# Design review: a minibinder for a Geomonas dehydratase

The target is 3-hydroxyacyl-ACP dehydratase from Geomonas.

Target sequence: MNSIIAKEITASRLGAESDSEGGCRGRYRFDAGFAGFDGHFPGFPILPAIVEIHSVVSLVGAVRQTPQRLVSVQDAKFLNPVRPGQELQVACRPRTVQGKELCDAKLTVGEVTVATMLLELALEESP

Starting binder sequence: QKSFVEEAVELARELAKEIDDPEEIFRQLRKKFEDVAEKHKGDITYMNPEQQAQFAWDLYELLQ

Structure prediction before any mutation:
């Protein structure tokens, strides 16, 4: 169930903060017990890319205090794996293009870029 | 020029139109991603076809 994984992602967030320019930053650590590692892969666990996307969506919702939903992924690259226990850093900048609210996110572990993505987000329907 | 993400969602959507069984959709996605992965190796560097298929299906579901 997606709500269980969403709760585990929130539980894995170490911090979230906004900046004065409408952006935000967050940090996550997914321990070996995180359900997203199940079967991914035996003896060599790596964080699923969909969890990386969820982490960005969750971060934005937390900073705005308003749950967000993913409308589209307009670009994404997945460049290096994230392993259990590593601290995933997420940095987001807002973009507005033709009335669409876009989130330009860069995900890092230390100085290594693990992913980049451009997400279209909207308010979660259920108030 | 479609990105990996765009092609992944398109493939999942096309299969979902033709196939009702999610297990069969996943099997077909895995089979198709051998070609897609090679085409887009600059956008993904570490995922195998099974990871790519799982990601494509999960993203398609998330976007519904």
């Amino acid at each position: 169930m997606n709500s269980i994984i969403a709760k585990e992602i929130t539980a894995s967030r170490l911090g979230a903060e906004s900046d004065s320019e409408g952006g935000c930053r967050g940090r996550y650590r997914f321990d070996a017990g995180f359900a997203g590692f199940d079967g991914h892969f035996p003896g060599f666990p790596i964080l699923p890319a969909i969890v990386e996307i969820h982490s960005v969506v969750s971060l934005v919702g937390a900073v705005r205090q308003t749950p967000q939903r993913l409308v589209s992924v307009q670009d994404a690259k997945f460049l290096n794996p994230v392993r259990p226990g590593q601290e995933l850093q997420v940095a987001c900048r807002p973009r507005t293009v033709q009335g669409k609210e876009l989130c330009d996110a860069k995900l890092t572990v230390g100085e290594v870029t693990v992913a980049t993505m451009l997400l279209e987000l909207a308010l979660e329907e259920s108030p | 020029q479609k990105s990996f993400v765009e092609e992944a969602v398109e493939l999942a959507r096309e299969l979902a139109k033709e196939i009702d069984d999610p297990e069969e959709i996943f099997r077909q996605l895995r089979k198709k991603f051998e070609d897609v992965a090679e085409k887009h190796k600059g956008d993904i560097t570490y995922m195998n076809p099974e990871q790519q298929a799982q990601f494509a299906w999960d993203l398609y579901e998330l976007l519904q």

Every structure described here, and every gain, loss or tie, is a computational estimate rather than a measurement.

## Helix 1, the binder loop and the middle of helix 3

The first candidate carries V5S, and there is reason to expect that it makes binding neither stronger nor weaker. On binder helix 1, V5 rests against the target's strand residues V73 and A76, while the smaller, polar serine keeps only V73. The A76 contact therefore seems dispensable. The starting sequence remains the working design.

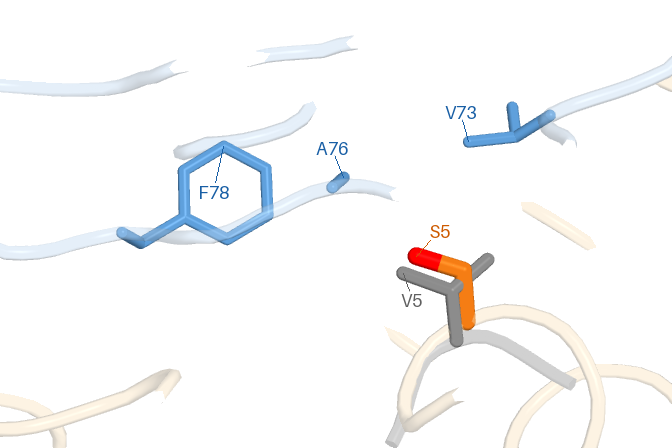
V5S beside target V73, A76 and F78, with the old side chain in gray, the new one in orange and target residues in blue. In every panel, a dashed line is a polar contact in that particular model; only those that persist from model to model count as bonds in the text.

In this model, Y46V appears to leave the binder far worse at binding the target. From the binder loop, Y46 spreads across target I46, F78, L79, N80 and P81. With valine, the binder cannot be placed reliably, probably because a short, branched side chain cannot cover the same surface as the ring. Tyrosine stays.

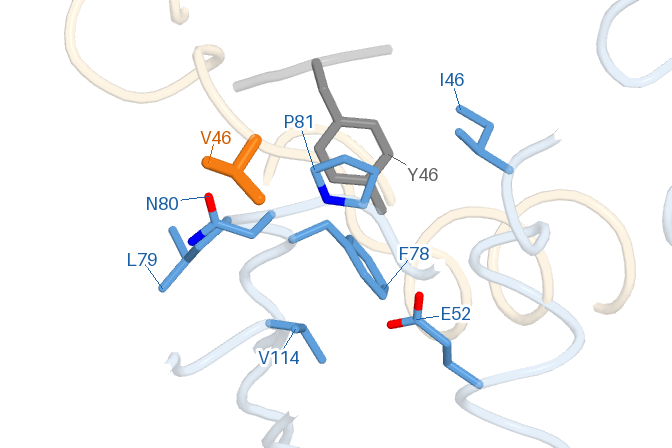
Y46V, overlaid on the earlier design's pose, near target I46, F78, L79, N80 and P81.

Judged against the working design, the F55W variant's predicted hold is far looser. F55, on binder helix 3, sits among the target's nonpolar A49, I50, I53 and F78. Tryptophan is also aromatic, yet yields no trustworthy complex, which suggests that its larger ring does not fit. The edit is dropped.

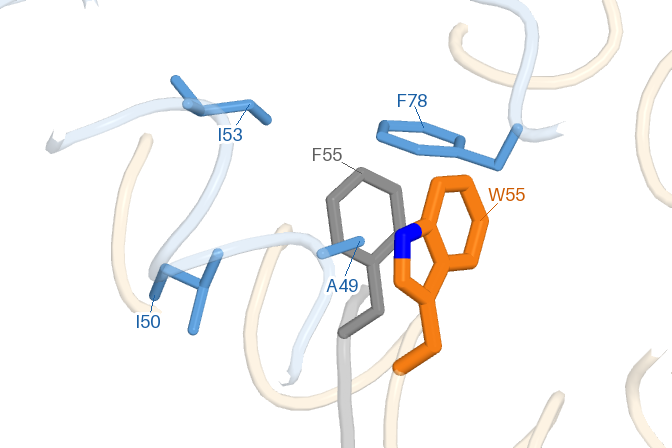
F55W among target A49, I50, I53 and F78.

Combining the loop edits D43I and Y46Q is expected to make binding much weaker. Binder D43 forms a salt bridge with target K77 and a backbone hydrogen bond with target F78. Isoleucine removes that charge, and glutamine removes the ring at binder position 46. The candidate has no dependable placement and is set aside; either loss could be responsible.

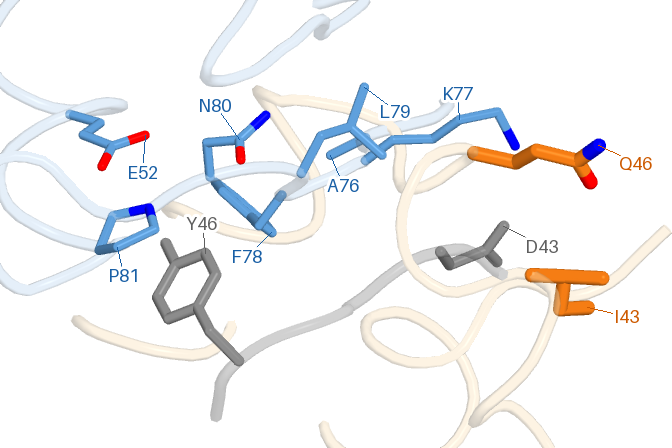
D43I and Y46Q, overlaid on the earlier design's pose, along target A76 through P81.

V5M appears to leave the modelled binder much worse at binding. The valine's fit against target V73 and A76 gives way to an uncertain binding position. Since serine is tolerated here, a plausible reading is that the site has little room for a longer side chain. Valine is retained.

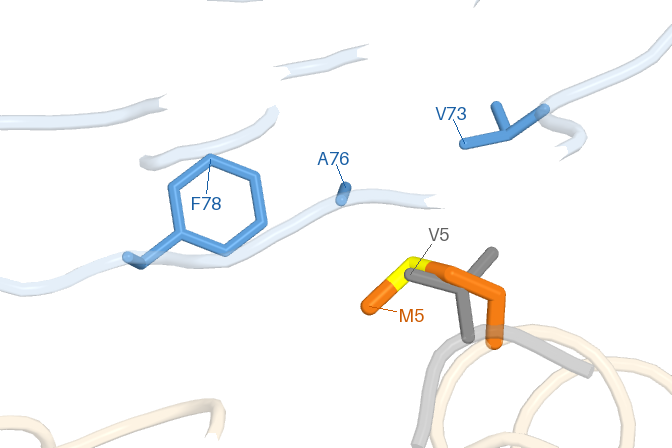
V5M next to target V73, A76 and F78.

With Q51M and F55E together on helix 3, the computed hold is far looser than the working design's. Binder Q51 normally leans on target F41, but this candidate's contacts cannot be established. Burying a charge in the nonpolar site of binder F55 is a likely cost, although the edits are not separated. Neither is kept.

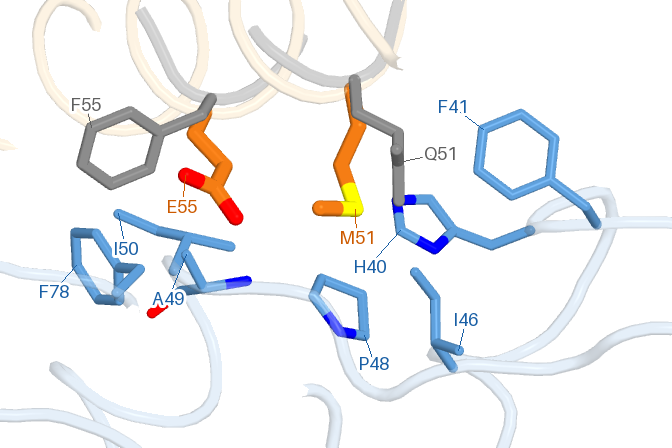
Q51M and F55E, overlaid on the earlier design's pose, near target F41, A49, I50 and F78.

There is reason to expect that V5L with G42E weakens binding greatly. G42, in the binder loop, only grazes target L79, and the edited binder finds no convincing position. Leucine may crowd the site by target V73, as methionine seems to, or the loop may need glycine's backbone freedom. The working design is unchanged.

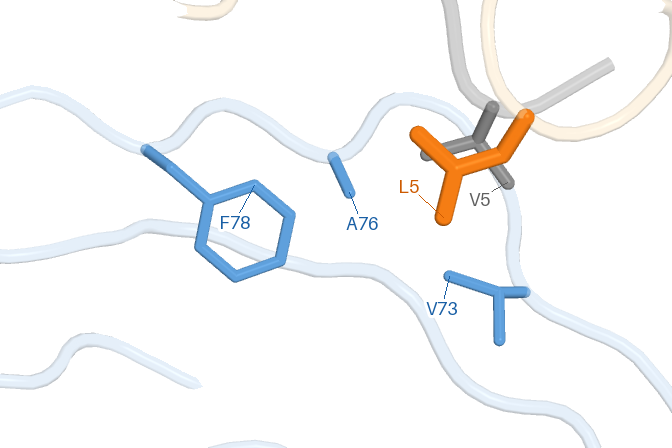
V5L next to target V73, A76 and F78.

## Along helix 3 and its surroundings

In this model, E6Q with L62M appears to leave the binder better at binding the target. Position 6, on binder helix 1, makes no lasting contact in either form. On helix 3, M62 keeps the leucine's contacts with target I50 and L70 and also reaches target I53 and H54. A longer, flexible nonpolar chain may fill this patch more fully, though E6Q could contribute too. Both edits enter the working design.

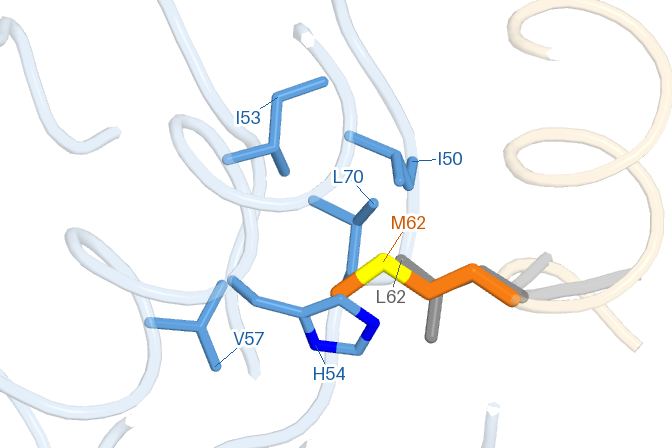
L62M among target I50, I53, H54, V57 and L70.

Against this updated design, a candidate with D43Q and L59M has a far looser predicted hold. Binder Q43 preserves the backbone bond to target F78 and lies against target K77. On helix 3, M59 keeps target I50 but trades V73 for I53, which binder M62 no longer reaches. The methionines may compete for space, and the lost negative charge may also matter. Both edits are discarded.

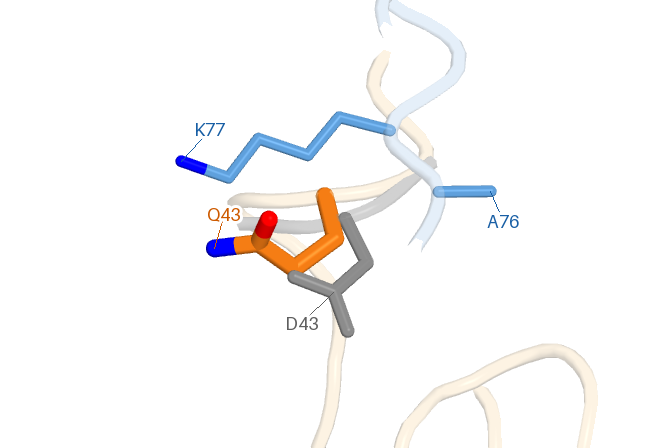
D43Q beside target A76 and K77.

Q51E with F55V is expected to make binding weaker. Binder E51 still meets target F41, but V55 merely brushes target A49 and gives up I50, I53 and F78. Elsewhere, binder V5 gains target D75, binder Q6 hydrogen-bonds to the backbone of target Q74, and binder L59 shifts from target V73 to I53. The underfilled phenylalanine site is a plausible cause, though the new charge may share the cost. The pair is not adopted.

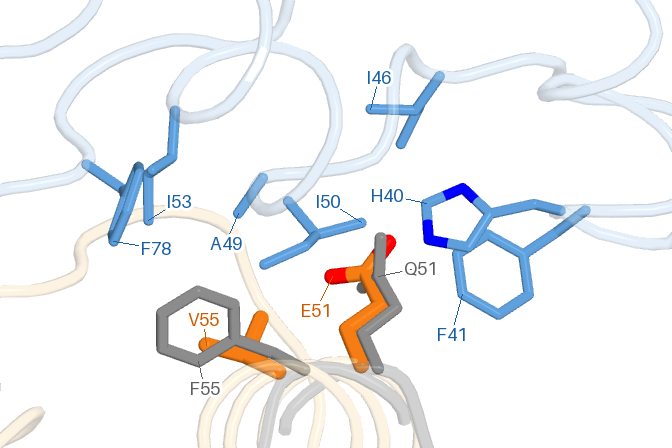
Q51E and F55V near target F41, A49, I50, I53 and F78.

## Helix 2 and the contacts around target F78

F26K appears, in the model, to make the binder better at binding. Neither side chain at this helix 2 position has a persistent target contact, and the only contact change is that binder L63 leaves target V71. The contacts do not explain the gain. K26 is carried forward.

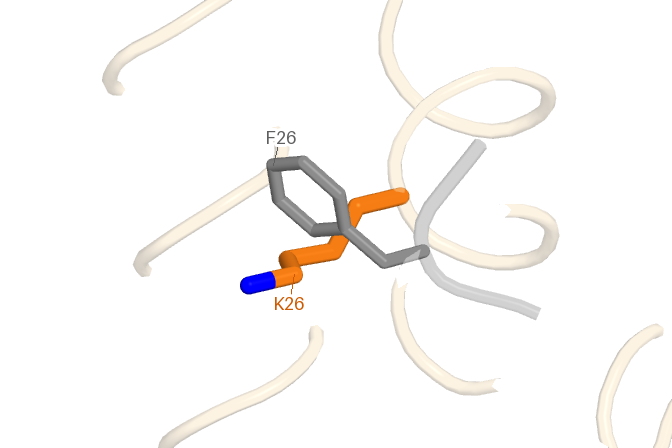
F26K on the binder, with no target residue close enough to be drawn.

Judged against the working design, the variant with M47R and Q51I has a much looser computed hold. M47 in the binder loop lies against target F78, and binder Q51 against target F41. No reliable complex emerges after the edits. Arginine's charge may suit the aromatic surface poorly, or branched isoleucine may disturb helix 3. Neither edit stays.

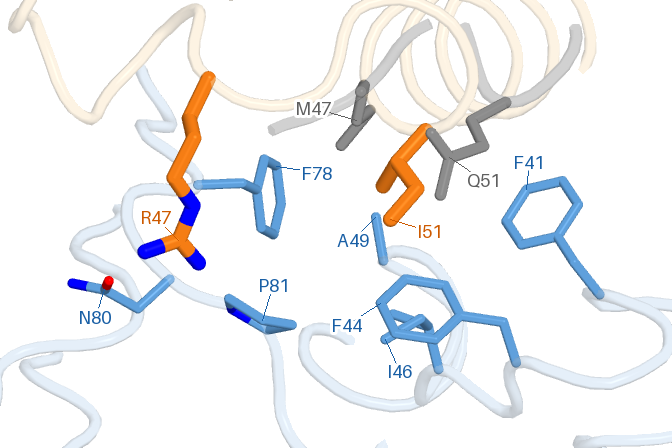
M47R and Q51I near target F41, I46, F78 and P81.

There is reason to expect that F55M makes binding weaker. The methionine keeps target A49 and F78 but loses I50 and I53. Binder V5 moves from target V73 to F78, binder Q6 meets target Q74, and binder D43 touches target K77 without its salt bridge. Nonpolar character alone seems insufficient at position 55: the shape of the ring probably matters. Phenylalanine remains.

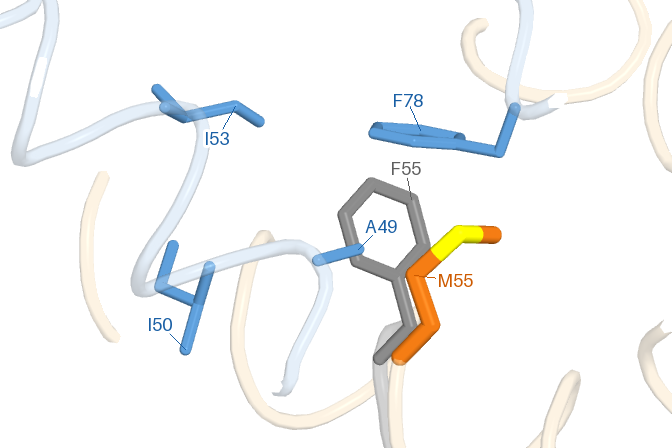
F55M among target A49, I50, I53 and F78.

In this model, F33L with Q54D appears to improve binding. Binder position 33, on helix 2, has no stable target contact before or after. On helix 3, Q54 likewise has none, while D54 just skims target H40. Binder L63 regains target V71, and binder I44 loses target F78. These small shifts neither clearly explain the gain nor assign it to one edit. Both join the working design.

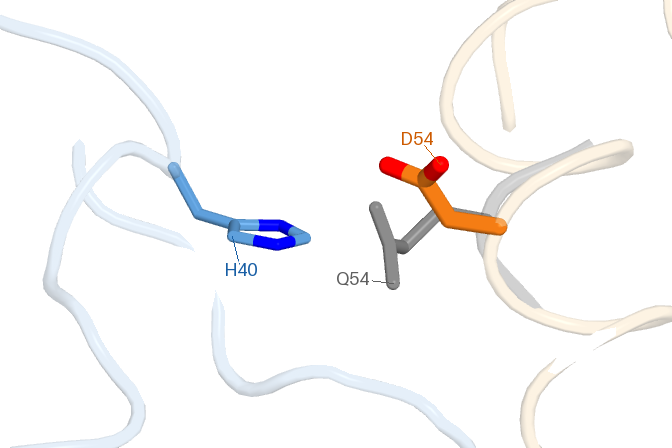
Q54D beside target H40.

Compared with that design, the candidate carrying Y46K and F55Y has a far looser predicted hold. Lysine removes the ring lying along target F78 through P81, while tyrosine adds a hydroxyl to the nonpolar site around target A49, I50 and I53. Either could account for the lack of a credible bound structure, and neither is kept.

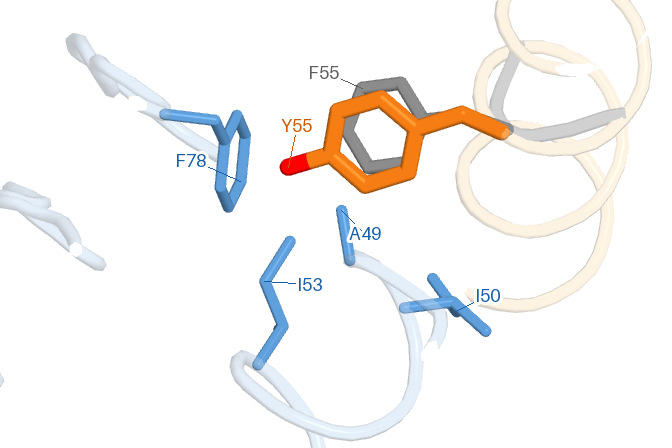
F55Y, overlaid on the earlier design's pose, among target A49, I50, I53 and F78.

D43V with L59I is expected to make binding much weaker. Binder V43 keeps the backbone bond to target F78 and is no longer a like charge near target D75, but it touches target K77 without a salt bridge. Binder I59 exchanges target I50 and V73 for I53, and binder F55 also loses I50. New contacts from binder S3 to target Q74 and D75, and from binder Q6 to Q74, apparently do not compensate. The working design stands.

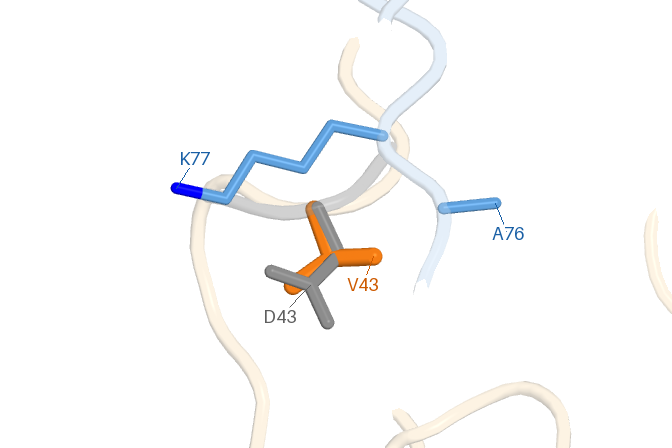
D43V beside target A76 and K77.

## The whole interface

The best design overall carries E6Q, F26K, F33L, Q54D and L62M. It is predicted to bind far better than the start, and its interface is modelled with confidence.

Final binder sequence: QKSFVQEAVELARELAKEIDDPEEIKRQLRKKLEDVAEKHKGDITYMNPEQQADFAWDLYEMLQ

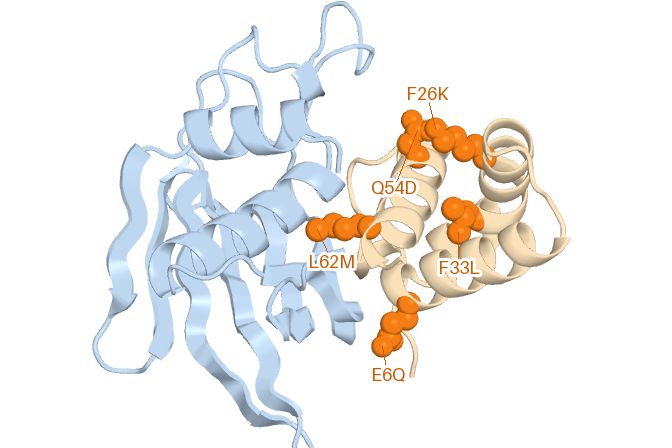
The final complex, with the target in pale blue, the binder in pale orange and side chains that differ from the start as orange spheres.

The predictions favor a binder built around its aromatic residues: tyrosine at 46 to cover target F78 through P81, and phenylalanine at 55 to fit among target A49, I50, I53 and F78. Every candidate replacing either fares worse. In the favored loop, binder D43 and T45 form backbone hydrogen bonds with target F78, D43 pairs with target K77, and binder M47 rests on F78.

Along binder helix 3, the predictions favor Q51 against target F41, and nonpolar L59, M62 and L63 over the patch around target I50 and L70. Support for keeping D43, M47, Q51 and L59, and for adopting Q6, L33, D54 and M62, comes from paired edits. K26 helps by itself, for reasons the contacts do not show.

The model argues against lengthening binder position 5, where valine or serine suffices, and against shrinking position 46. At position 55, it disfavors larger, smaller and more polar side chains alike.